Side-chain changes in a minibinder against a DUF2922 protein

The target was a DUF2922 domain-containing protein from Latilactobacillus, possibly a single domain of the full protein. Its binding site combined β-strands from both ends of the chain with nearby helix and loop residues. All structures and outcomes described here were predicted by computation, and none was measured.

Target sequence: MVKLFFNDGSKIALQQNDTLSAFGSTNGSRHKLTIKDCAAADIVAKISHFVKDTPAFILENSPSETYHSSNLIMITTR

The starting design was an 83-residue minibinder: MTKEEVVELAREFFSEKDGIKVYLYKNGIIIDKKDQGAVTLMIEDDEFKMEGEILDMGIADVNAPATEDMARKIFRNLREDIQ

In the starting model, the binder's fifth strand paired with the target's last, with backbone hydrogen bonds from G58 to target T77 and from A60 to target I75. The binder's second helix lay across target K3, F5, N7, K11 and I73. Each variant was made from the best design so far and compared with it, and all mutations were in the binder.

E80->K left predicted binding about the same. In the second helix, E80 had formed a salt bridge with target K11, whereas lysine found no lasting partner. The tolerance of a reversed charge suggested that this bridge contributed little.

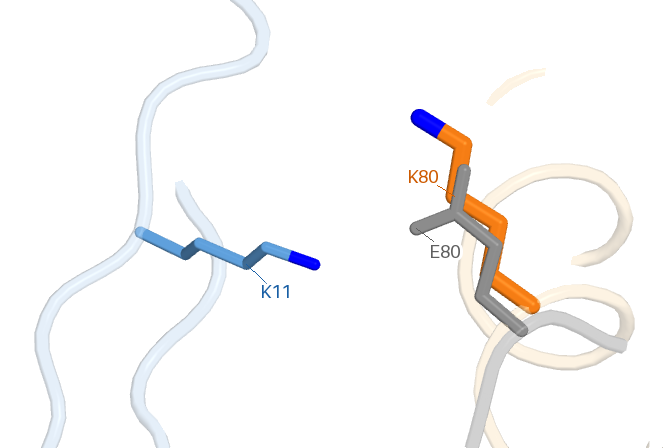
Close-up of E80->K with target K11, showing the old side chain in gray, the new one in orange and the target residue in blue. These views use one predicted model apiece and draw its polar contacts as dashes; only those that persist from model to model count as bonds in the text.

I74->W, in the same helix, performed on a par with the starting design in silico. Isoleucine had only grazed target M74, while tryptophan rested against target I73 and M74 and hydrogen-bonded to the backbone of I73. The added contacts brought no net benefit, perhaps because fitting so large a ring had a cost.

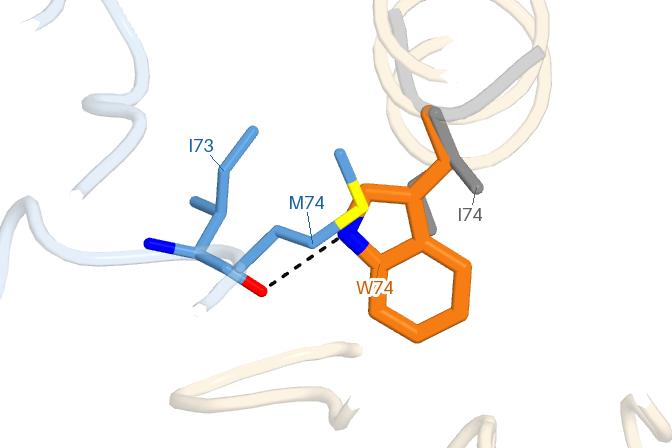
The I74->W mutation beside target I73 and M74.

With V62->F, predicted affinity fell. This loop valine had made light contact with target I73 and M74, and with phenylalanine the binder could not be placed reliably. The ring may have been too bulky, but there were no dependable contacts to confirm that.

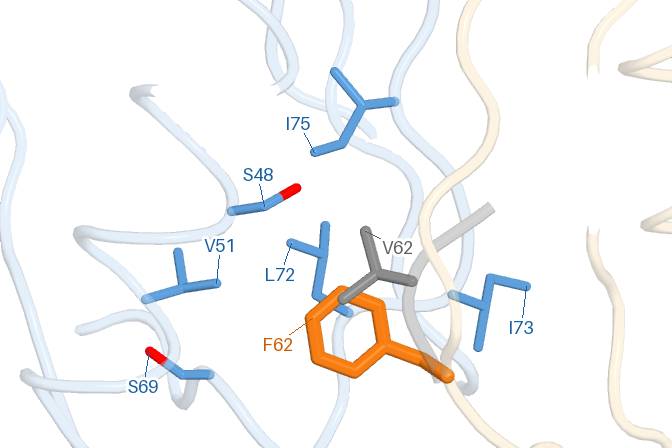
V62->F among target S48, V51, S69, L72, I73 and I75.

G58->Y outperformed the starting design in silico by a wide margin and became the best design so far. Glycine, in the fifth strand, had offered only its backbone hydrogen bond to target T77. Tyrosine kept that bond and reached A40, A41 and V44 on a target helix, and covering this nonpolar patch probably explained much of the gain. Binder N63, K73 and N77 also gained packing against target S70, N7 and M74, respectively.

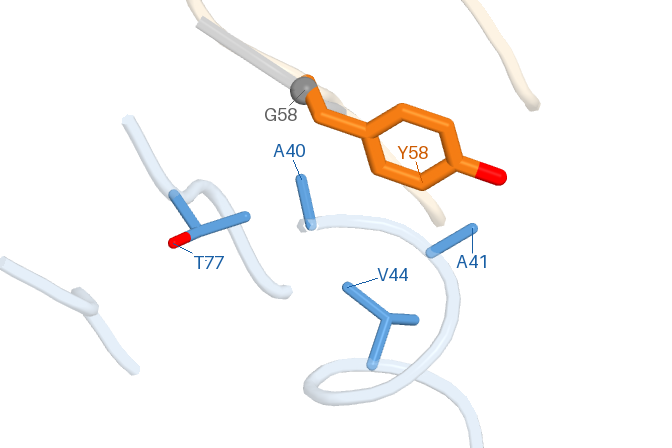
G58->Y with target A40, A41, V44 and T77.

On the design carrying Y58, K73->M reduced predicted binding. The lysine, in the second helix, had hydrogen-bonded to both the side chain and the backbone of target N7. Methionine lay against target N7 and I73 but could not donate those bonds. Their loss apparently outweighed its packing and a new backbone hydrogen bond between binder D81 and target R78.

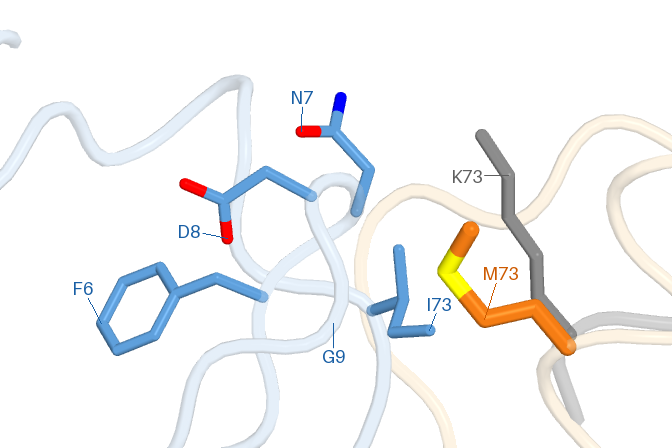
K73->M near target F6, N7, D8, G9 and I73.

L55->D made no appreciable difference to predicted affinity. The loop leucine had no persistent contact with the target, and aspartate only brushed target R78. Although their charges were opposite, the pair formed no salt bridge.

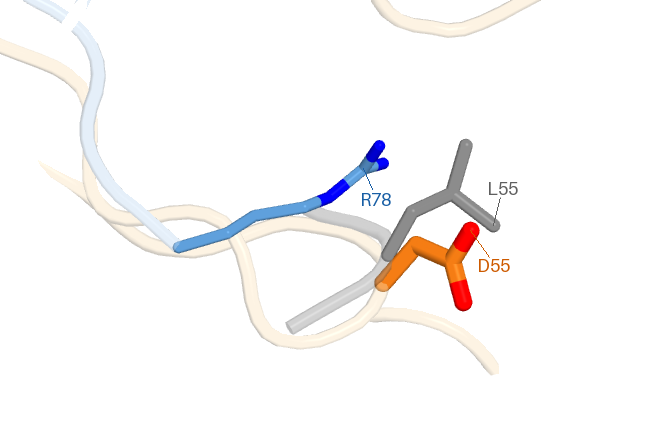
L55->D alongside target R78.

The modelled interface deteriorated sharply with N63->L. From its loop, asparagine had hydrogen-bonded to the backbone of target S69 and L72 and rested on target S70. Leucine made only glancing contact with target S70, L72 and I73. The side chains are similar in size, so the loss most likely came from removing the amide that satisfied the target's backbone groups.

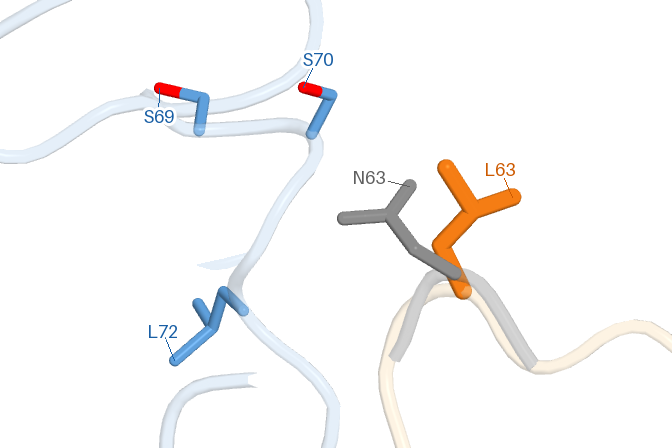
N63->L with target S69, S70 and L72.

I59->E also underperformed badly in silico. Isoleucine, in the fifth strand, had sat against target T76, and the glutamate variant gave no trustworthy binding arrangement. A plausible reading was that a charge was costly to bury where the strands met.

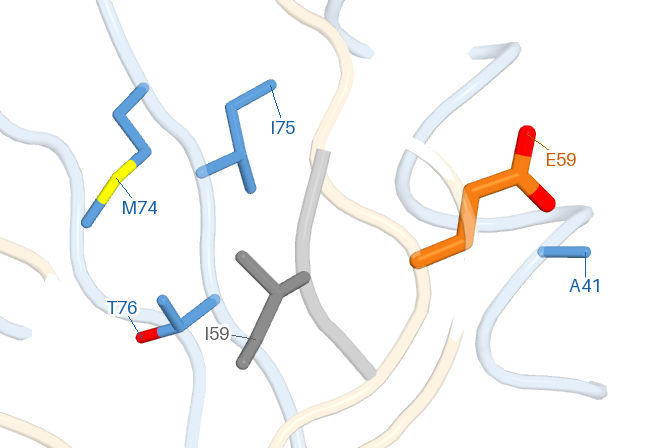
I59->E laid onto the earlier design's pose, with target A41, M74, I75 and T76.

L78->W lowered predicted affinity. Leucine, in the second helix, had just reached target M74, whereas tryptophan held no stable contact. Binder K73 also lost a hydrogen bond to target N7, and binder N77 lost its packing against target M74. Although binder D81 gained a backbone hydrogen bond to target R78, the ring seemed to disturb how the helix sat.

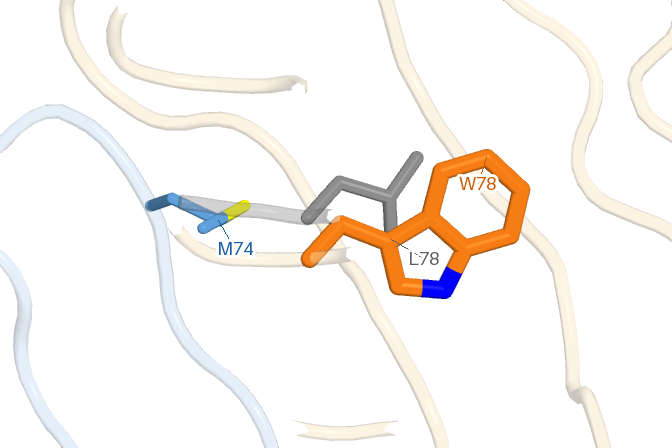
L78->W next to target M74.

With A60->W, predicted binding was greatly reduced. The strand's backbone hydrogen bond to target I75 survived, and tryptophan reached target V44, but binder Y58 lost its own contact with V44. The rings appeared to compete for one patch, so the new contact may have displaced a more useful one.

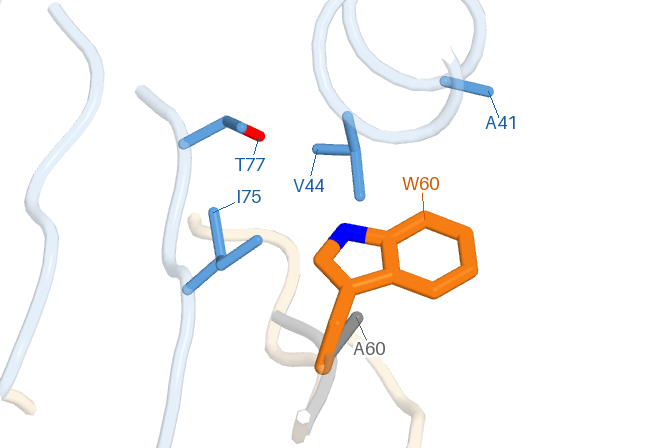
A60->W with target A41, V44, I75 and T77.

Y58->S underperformed the best design so far in silico. Serine preserved the backbone bond to target T77 and still touched target A40, but fell short of A41 and V44. Elsewhere, binder M57 gained packing against target T77, while binder K73 lost its packing against target N7. Like the comparison with glycine, this suggested that position 58 benefited from a side chain large enough to span the helical patch.

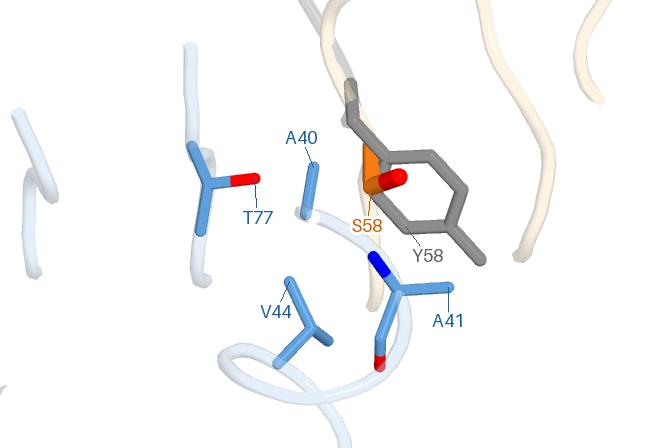
Y58->S beside target A40, A41, V44 and T77.

Predicted affinity fell steeply with D81->W. Near the end of the second helix, aspartate had formed a salt bridge with target K3 and leaned on target F5. Tryptophan contacted target F5, M74 and T76 but gave up the bridge, and binder N63 lost its packing against target S70. More nonpolar contact was apparently a poor exchange for the charge pair.

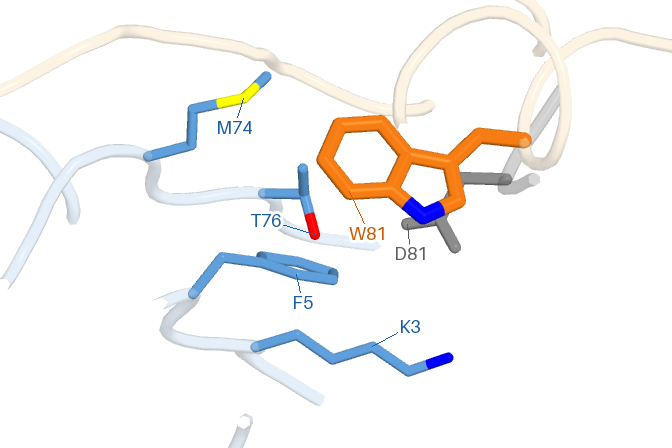
D81->W among target K3, F5, M74 and T76.

I74->L improved the modelled interface and was carried forward with Y58. Where isoleucine had scarcely met target M74, leucine settled against both I73 and M74 of the target. Tryptophan had reached the same residues in the starting design without benefit, so the advantage probably lay in making those contacts with a compact side chain of suitable shape.

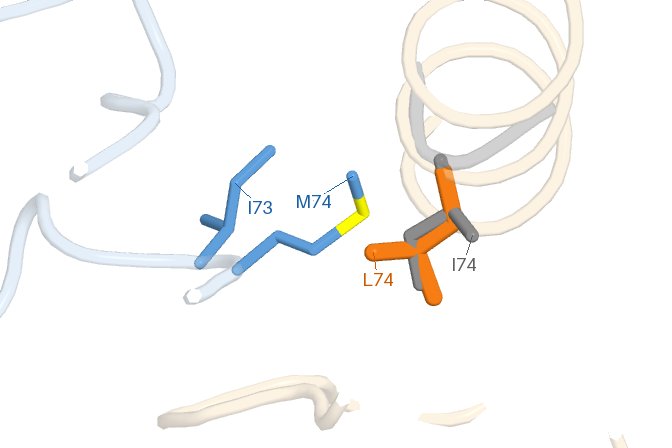
I74->L with target I73 and M74.

Against this new best design so far, N77->M reduced predicted binding. Asparagine, in the second helix, had rested against target F5 and M74. Methionine kept both and added target I73, while binder I59 gained contact with target M74. The contacts did not explain the decline.

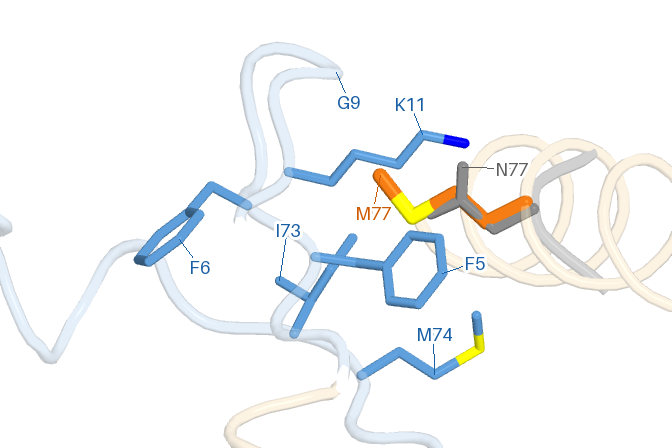
N77->M near target F5, K11, I73 and M74.

N77->W likewise underperformed in silico. Tryptophan retained target F5 and M74 and extended to target G9 and K11, and binder I59 again met target M74. Both substitutions were larger and less polar than asparagine, hinting that a small polar residue suited this spot.

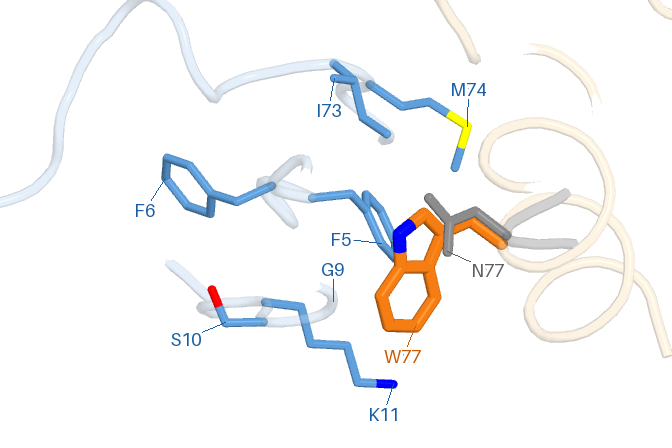
N77->W near target F5, G9, K11 and M74.

Predicted binding was essentially unchanged by E80->M. The salt bridge to target K11 gave way to a faint contact, and binder I59 picked up target M74. As with lysine at this position, losing the bridge seemed to matter little, and E80 stayed.

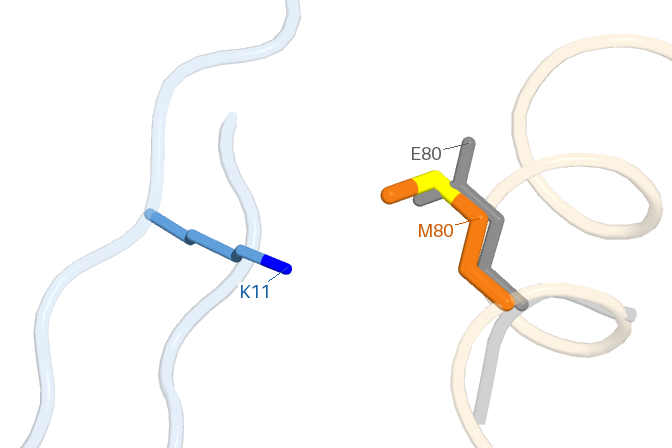
E80->M beside target K11.

With D81->E, predicted affinity rose, and the mutation joined Y58 and L74 in the best design so far. Glutamate kept the salt bridge to target K3 and the contact with target F5, and added a bridge to target K11. Its extra methylene presumably let the carboxylate reach both lysines. Binder I59 also gained contact with target M74, though that had happened in variants that did not improve.

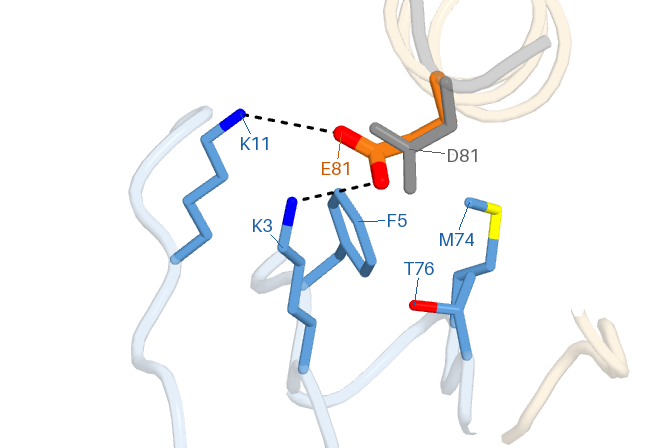
D81->E with target K3, F5, K11, M74 and T76.

L78->F left predicted affinity about level and was not kept. Like leucine, phenylalanine only skimmed target M74. Binder E81 gained a salt bridge and a backbone hydrogen bond with target R78, without evident benefit. Position 78 seemed able to accommodate this ring more easily than the larger tryptophan.

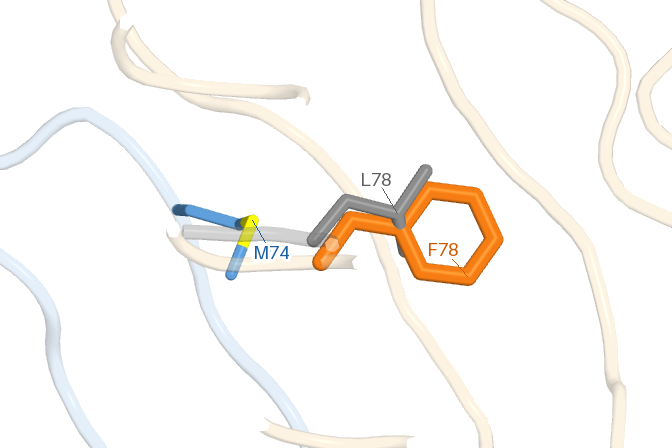
L78->F alongside target M74.

The modelled interface deteriorated with K73->Y. Tyrosine traded the hydrogen bonds to target N7 for one to the backbone of target F6, and lay against target F6, N7 and I73. Binder L74 lost its packing against target I73, as did binder N77 against target M74. Together with the methionine variant, this pointed to the value of lysine's bonds to the N7 loop.

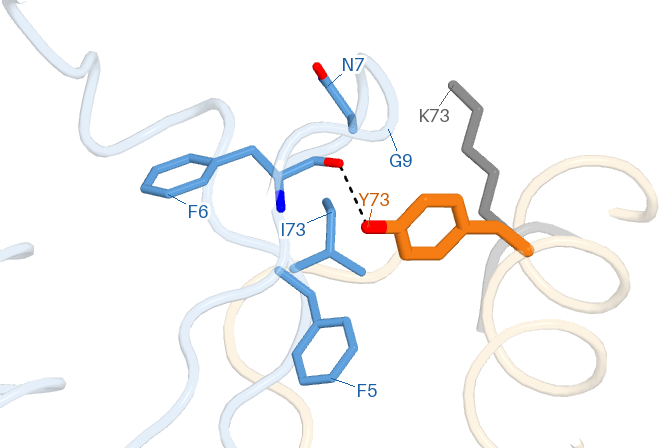
K73->Y among target F5, F6, N7, G9 and I73.

The best design overall carried G58->Y/I74->L/D81->E. It far outperformed the starting design in silico, and its interface was predicted with confidence.

Final sequence: MTKEEVVELAREFFSEKDGIKVYLYKNGIIIDKKDQGAVTLMIEDDEFKMEGEILDMYIADVNAPATEDMARKLFRNLREEIQ

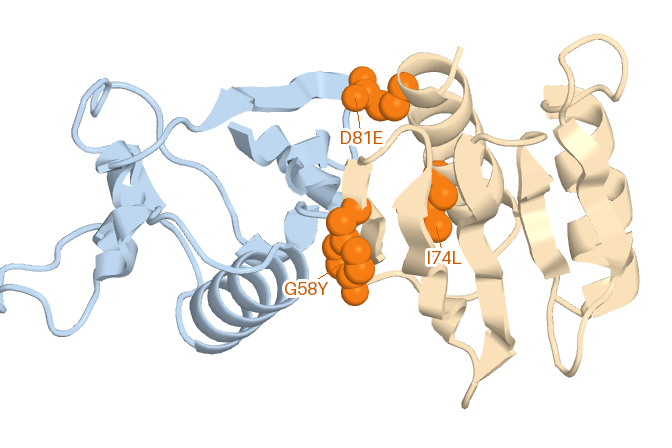
The whole final complex, with the target in pale blue, the binder in pale orange and the side chains that differ from the start as orange spheres.

For this target, the predictions favored a binder that paired its backbone at positions 58, 60 and 62 with target T77, I75 and I73. Along that stretch they preferred tyrosine at 58 to cover target A40, A41 and V44, nonpolar isoleucine at 59 against target M74 and T76, a small alanine at 60 and a compact valine at 62. Asparagine at 63 supplied hydrogen bonds to the backbone of target S69 and L72.

On the binder's second helix, the predictions favored lysine at 73 to hydrogen-bond with target N7, leucine at 74 against target I73 and M74, asparagine at 77 beside target F5, and glutamate at 81 to reach target K3 and K11. Binder positions 55 and 80 tolerated the changes tried. The changes to avoid were a negative charge at 59, large rings at 60 or 62, tryptophan at 78, and hydrophobic or aromatic replacements for the polar residues at 63, 73, 77 and 81, which lowered predicted affinity even when they touched more of the target.